The starting design is a 92-residue minibinder that rests its second and third helices against a largely helical surface of its target, a beta-lactamase from Campylobacterota (possibly one domain of it).

Target sequence: MIQKAVDMFEKDRYEEALPIFKQLAKDGNAEAMYYLGMMYYEGWGVEKDEKAAVEWWKKANRRGSLDAKYMLQIICATSSVFARE

Starting design: SIDLEEVKKLAKEKELSKRGKRRLLSEMHNILYNTTDDEELIKEFAEIIRAHTSKDGVIEPVELFKKILEKVPYYSEEEIAERLKEVIENAN

Structure prediction before any mutation:
Amino acid sequence: MIQKAVDMFEKDRYEEALPIFKQLAKDGNAEAMYYLGMMYYEGWGVEKDEKAAVEWWKKANRRGSLDAKYMLQIICATSSVFARE
Amino acid sequence: SIDLEEVKKLAKEKELSKRGKRRLLSEMHNILYNTTDDEELIKEFAEIIRAHTSKDGVIEPVELFKKILEKVPYYSEEEIAERLKEVIENAN
Repeated sequence: MIQKAVDMFEKDRYEEALPIFKQLAKDGNAEAMYYLGMMYYEGWGVEKDEKAAVEWWKKANRRGSLDAKYMLQIICATSSVFARE
Repeated sequence: SIDLEEVKKLAKEKELSKRGKRRLLSEMHNILYNTTDDEELIKEFAEIIRAHTSKDGVIEPVELFKKILEKVPYYSEEEIAERLKEVIENAN
């Protein structure tokens, strides 16, 4: 199920992937939470919302997503004082 | 022994996915963070990563990183290249 949504995402089929990622994230899937973060961060299939992206990545990181951890580190590095999120 | 030109060729041959490119750039950022104390350079690279992912950028990740490393006084190209090779092989 997650692989189907990821394949859609990689083919820029964001509007099709979005509801699948939302359901999987609701079910606790950390990889789906990571991809929701990417979609909000870039504005892919949704209106860009960096705050929402950070919130999804924090949840994904708590569940062991290294991809989310690295995105949070990059965002932290762009702040004036390297504050952690 | 491997160098960054060989890493660049490997990245092209692998045909990295969106996730793969993200993982490669994230590891480059981590390497830079652990290689220099130049906080402004680290921030500059992080800002480029964010801009690259928000645009239809055509800059090769490895070539981009080589340009950043030109501003770093001391680093082991072999150690960096070996780490990036491992990342590329497992990225997608």

Binder helix 2 supplies salt bridges through Lys18, Arg19, Arg22 and Arg23, while helix 3 lies against the target's Ile74 and Thr78. Nothing here is measured: the structures and all effects on binding are computed.

## Round 1: R19P/E47D

Binder Arg19 makes a backbone hydrogen bond to target Glu10 and a salt bridge to Glu31; binder Glu47 touches target Thr78. Is R19P/E47D an upgrade or a downgrade for predicted binding?

Prediction: A large downgrade. No reliable bound arrangement emerges. Proline may distort helix 2, though its effect cannot be separated from that of E47D.

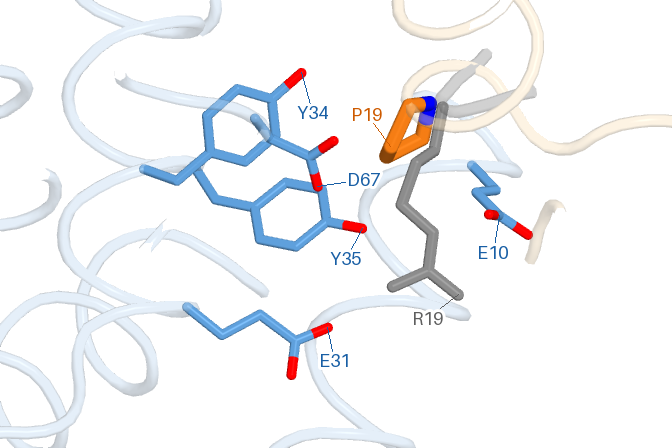
R19P, with the old side chain gray, the new one orange, and target residues including Glu10 and Glu31 blue. Here and below, any dashes link polar atoms that lie close in one sampled model; some don't hold up in repeat predictions, and the text doesn't count them.

## Round 2: E39W

Binder Glu39, in helix 3, has no lasting contact with the target. Is E39W expected to increase affinity?

Prediction: No; a decrease is expected. The binder's placement becomes uncertain, and the contacts do not explain why.

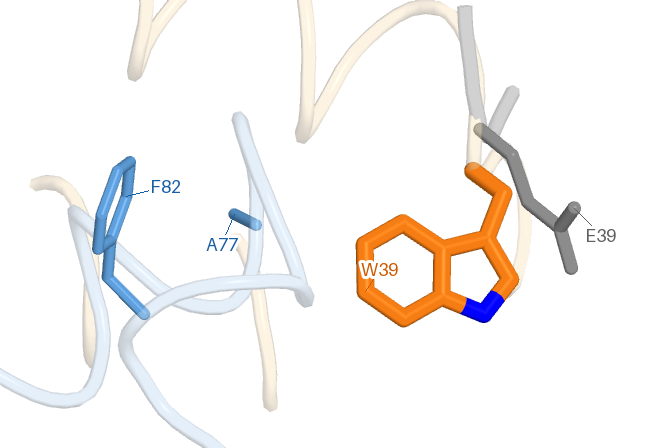
E39W beside target Ala77 and Phe82.

## Round 3: T53R/S54R

In a binder loop, Thr53 hydrogen-bonds to target Glu42, and Ser54 grazes target Glu42 and Lys48. Does T53R/S54R improve modelled binding?

Prediction: No, it gets worse. The complex is no longer well defined, perhaps because one or both long arginines crowd the loop.

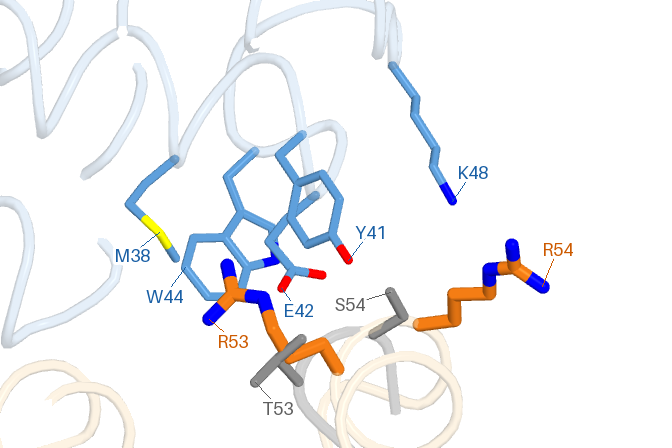
T53R/S54R, laid onto the earlier design's pose, near target Glu42, Trp44 and Lys48.

## Round 4: I49V

Binder Ile49, in helix 3, rests against target Ile74. Is I49V a predicted upgrade or downgrade?

Prediction: A downgrade. The binder cannot be placed with confidence. Losing a methyl group may loosen hydrophobic packing that this version of the design needs.

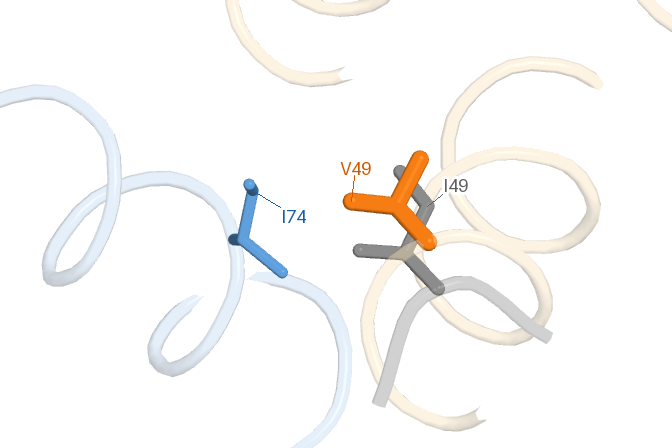
I49V beside target Ile74.

## Round 5: H29R

Binder His29 meets target Ile74 from helix 2. Is H29R expected to raise affinity?

Prediction: No; a large decrease is expected. No dependable docking remains. A long, charged side chain probably suits this nonpolar spot poorly.

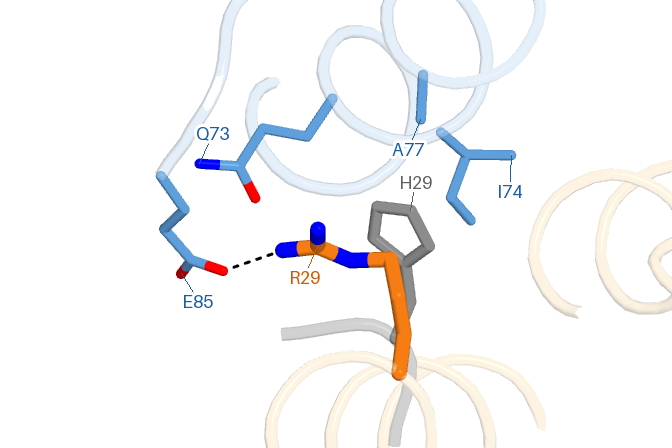
H29R near target Gln73, Ile74 and Ala77.

## Round 6: R50V

From helix 3, binder Arg50 pairs with the target's Glu50, hydrogen-bonds to its Tyr41 and Thr78, and touches its Ile74. Does R50V make predicted binding better?

Prediction: No, it stays about the same. Valine only brushes target Tyr41, Ile74 and Thr78, while binder Ala46 gains contact with target Ala77. The arginine's polar bonds seem to add little overall.

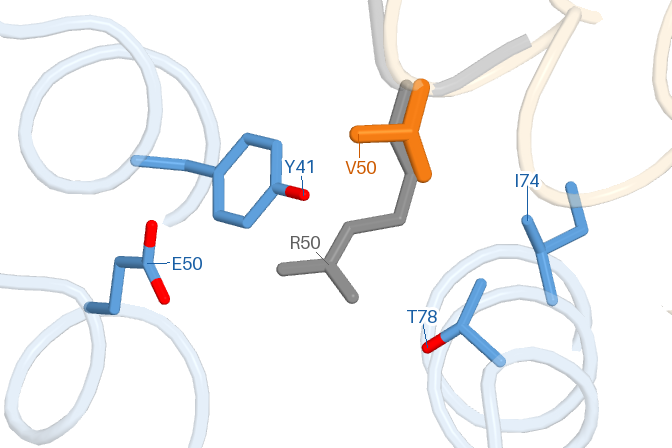
R50V among target Tyr41, Glu50, Ile74 and Thr78.

## Round 7: T53S

Binder Thr53 hydrogen-bonds from its loop to target Glu42. For modelled binding, is T53S an upgrade or a downgrade?

Prediction: A large upgrade, and this variant replaces the start as the working design. Serine only skims target Glu42 and Trp44. Elsewhere, binder Lys18 bonds to the backbone of target Phe9, binder Arg19 pairs with target Asp67, and binder His29 reaches target Gln73, although binder Arg50 loses its hydrogen bond to target Tyr41. The smaller side chain may let helix 2 seat better.

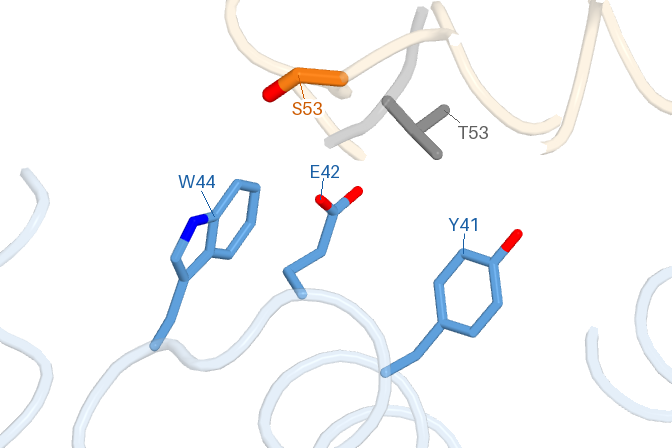
T53S near target Tyr41, Glu42 and Trp44.

## Round 8: R19I/I49V

Binder Arg19 now forms salt bridges with target Glu31 and Asp67; binder Ile49 touches target Ile74. Is R19I/I49V expected to increase affinity?

Prediction: No; little change is expected. Binder Ile19 trades those bridges for packing against target Phe9, Tyr34 and Tyr35, and binder Val49 still reaches target Ile74. Valine appears tolerable in this setting, but neither substitution is kept.

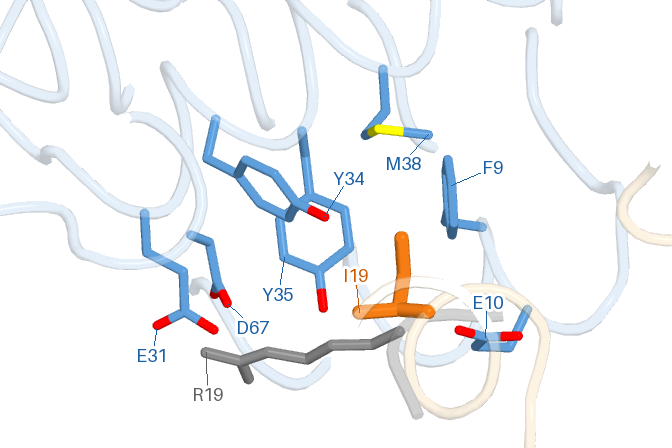
R19I among target Phe9, Glu31, Tyr34, Tyr35 and Met38.

## Round 9: R19I

Besides its salt bridges, binder Arg19 has a backbone hydrogen bond to target Glu10. Does R19I alone improve computed binding?

Prediction: No, it stays about level. The backbone bond survives, and isoleucine again meets target Phe9, Tyr34 and Tyr35. Burial against these rings plausibly offsets the lost charge pairing.

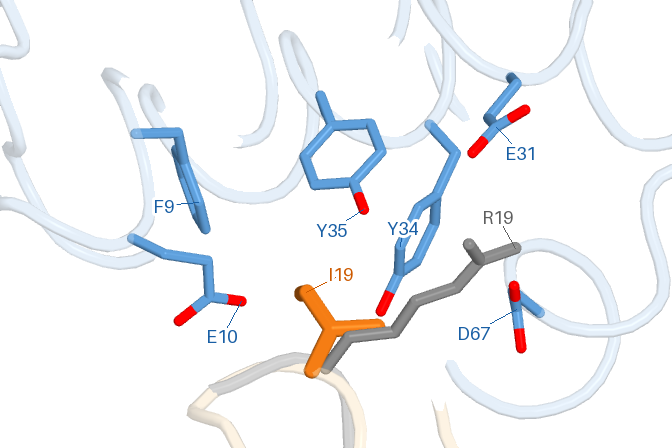
R19I near target Phe9, Glu10, Tyr34 and Tyr35.

## Round 10: R50K

Binder Arg50 pairs with target Glu50 and contacts target Ile74 and Thr78. Is R50K a predicted upgrade or downgrade?

Prediction: Neither; a sideways move. Lysine keeps the salt bridge and lies against target Tyr41 and Thr78. Together with R50V, this suggests a tolerant position.

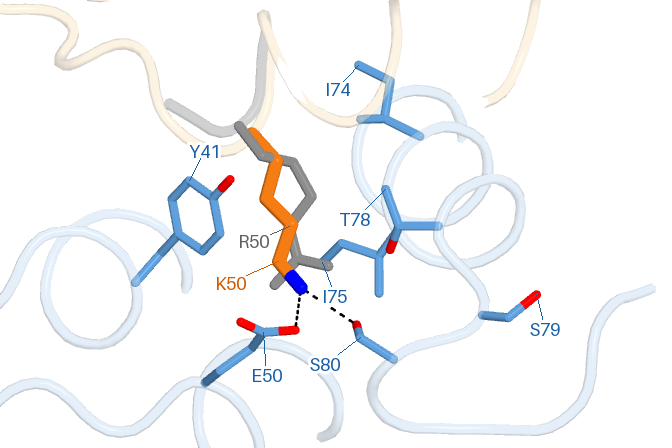
R50K near target Tyr41, Glu50 and Thr78.

## Round 11: K18N/K55V

Binder Lys18 touches target Phe9, Glu10 and Trp44 and pairs with target Asp12. Binder Lys55, in the loop, leans on target Tyr14 and Trp44. Is K18N/K55V expected to raise affinity?

Prediction: No; a steep drop is expected. No convincing complex forms. The shorter, neutral side chains probably give up charge pairing and aromatic contact, though either substitution could be responsible.

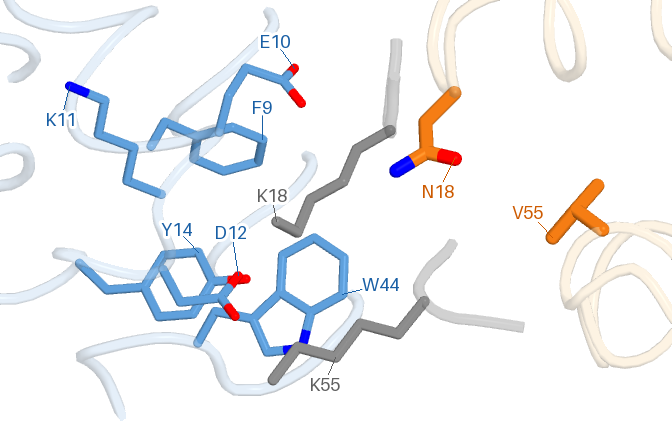
K18N/K55V near target Phe9, Asp12, Tyr14 and Trp44.

## Round 12: R22M

Binder Arg22, in helix 2, touches target Met38 and forms a salt bridge with target Glu42. Does R22M strengthen predicted binding?

Prediction: No, it stays about the same. Methionine settles against target Met71, and this nonpolar contact may make up for the missing bridge.

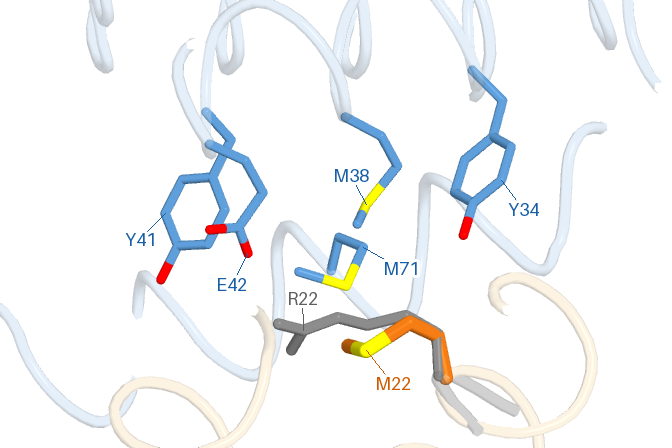
R22M near target Met38, Glu42 and Met71.

## Round 13: K18A/R22N

Binder Lys18 and Arg22 pair with target Asp12 and Glu42, respectively. Is K18A/R22N an upgrade or a downgrade for modelled binding?

Prediction: A downgrade. Alanine retains target Phe9 and Glu10 but loses Asp12 and Trp44; asparagine hydrogen-bonds to target Tyr34 and touches target Met71. Since R22M sheds its salt bridge harmlessly, losing the lysine is a plausible cause, but it is not isolated.

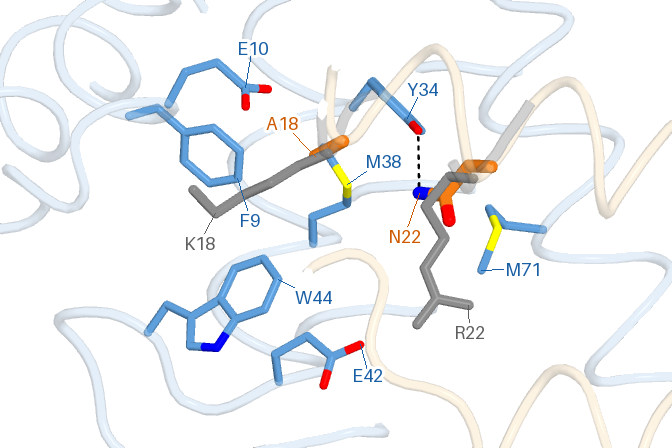
K18A/R22N among target Phe9, Tyr34, Glu42, Trp44 and Met71.

## Round 14: R23L

Binder Arg23, in helix 2, lies against target Asp67 and forms a salt bridge with it. Is R23L expected to increase affinity?

Prediction: No; a large decrease is expected. Leucine still touches the aspartate, probably covering its charge without offering a partner.

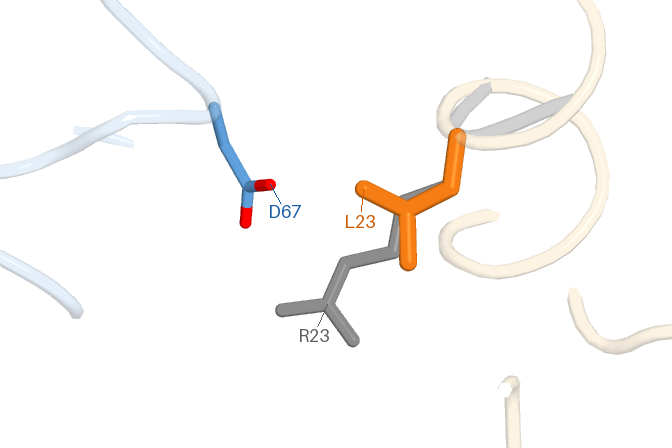
R23L beside target Asp67.

## Round 15: E27A

Binder Glu27, in helix 2, makes no consistent target contact. Does E27A improve predicted binding?

Prediction: No, it is essentially unchanged. Alanine makes no consistent contact either, which may explain the result. The working design still carries only T53S.

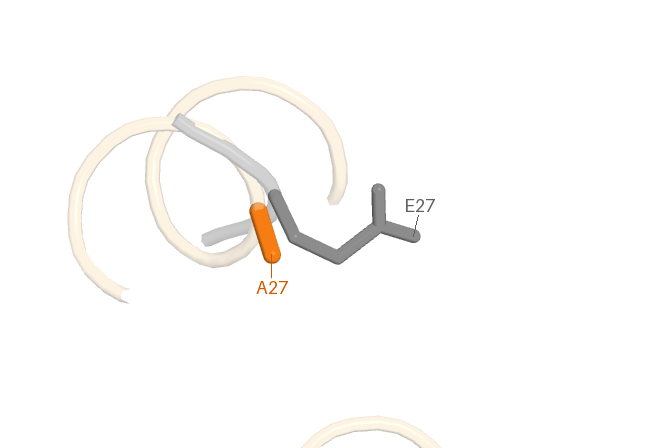
E27A, with no target residue close enough to be drawn.

## Round 16: R19I/R22M

Binder Arg19 pairs with target Glu31 and Asp67, and binder Arg22 with target Glu42. Is R19I/R22M a predicted upgrade or downgrade?

Prediction: An upgrade, and both substitutions join the working design. Isoleucine nestles against target Phe9, Tyr35 and Met38, and methionine against target Met38 and Met71. Neither helps alone, so these neighbours, a helical turn apart, probably work as a continuous hydrophobic patch.

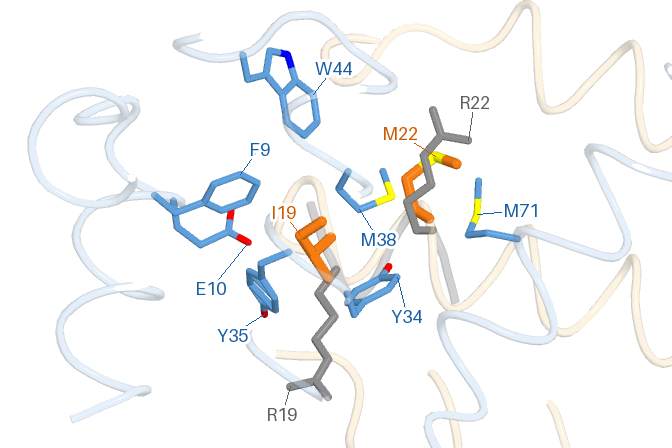
R19I/R22M among target Phe9, Tyr35, Met38 and Met71.

## Round 17: E27A

Binder Glu27 now grazes target Tyr70. Is E27A expected to raise affinity in this setting?

Prediction: Yes, an increase is expected, and the substitution is kept. Alanine also just grazes the tyrosine. Binder Arg23 gains a salt bridge to target Glu31, while binder Ser26 loses its packing, and binder Asn30 its hydrogen bond, with target Tyr70. Removing a nearby negative charge may free Arg23 to take over the partner that Arg19 has vacated.

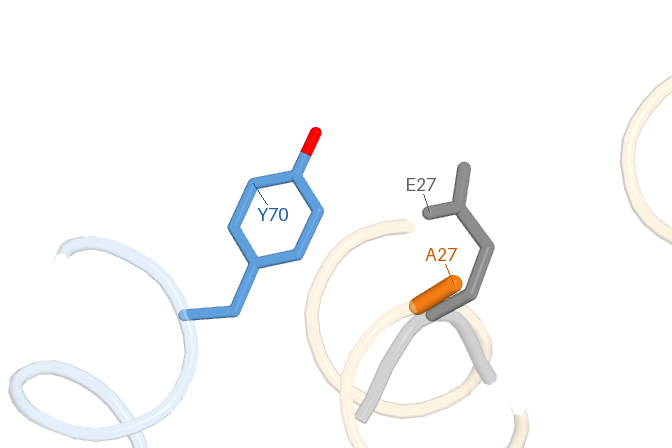
E27A beside target Tyr70.

## Round 18: K18H/H29V

Binder Lys18 engages target Phe9, Asp12, Tyr14 and Trp44; binder His29 rests on target Gln73 and Ile74. Does K18H/H29V improve modelled binding?

Prediction: No, it gets worse. Valine preserves the contacts at position 29, but the new histidine merely brushes target Trp44. That points toward position 18, although the two changes are not separated.

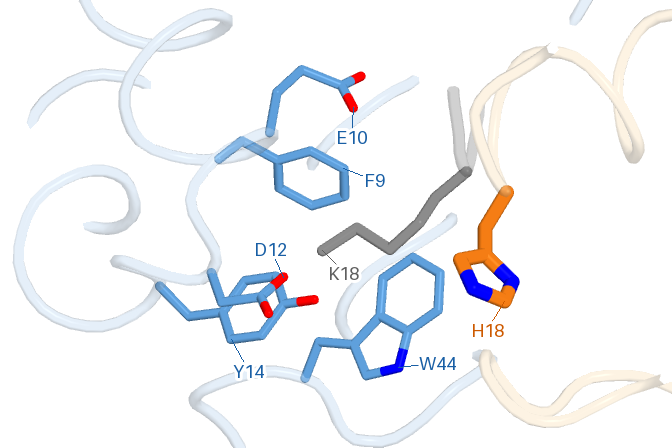
K18H near target Phe9, Asp12, Tyr14 and Trp44.

## What this target wants

The best design of the series carries R19I/R22M/E27A/T53S and is predicted to bind far better than the start.

Final design: SIDLEEVKKLAKEKELSKIGKMRLLSAMHNILYNTTDDEELIKEFAEIIRAHSSKDGVIEPVELFKKILEKVPYYSEEEIAERLKEVIENAN

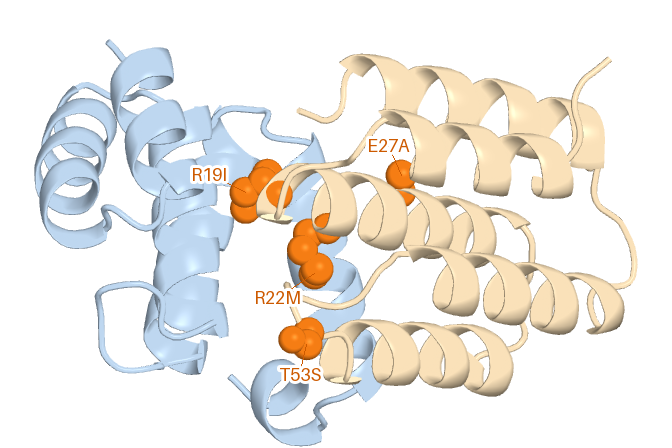
The whole final complex, with the target pale blue, the binder pale orange, and side chains that differ from the start as orange spheres.

The predictions favor a helix 2 with a hydrophobic centre flanked by positive charges. Binder Ile19 and Met22 together cover target Phe9, Tyr34, Tyr35, Met38 and Met71. Binder Lys18 pairs with target Asp12, and binder Arg23 with target Glu31 and Asp67. Farther along, binder His29, Ala46 and Ile49 surround target Ile74.

Small side chains are favored at two supporting binder positions: serine at 53 and, once the hydrophobic pair is present, alanine at 27. Position 50 accepts arginine, lysine or valine in the settings tried.

The predictions argue against leucine at binder position 23, arginine at 29, tryptophan at 39 and, in the starting design, valine at 49. On the less direct evidence of paired substitutions, they also disfavor replacing Lys18, putting proline at 19, or placing arginines at 53 and 54.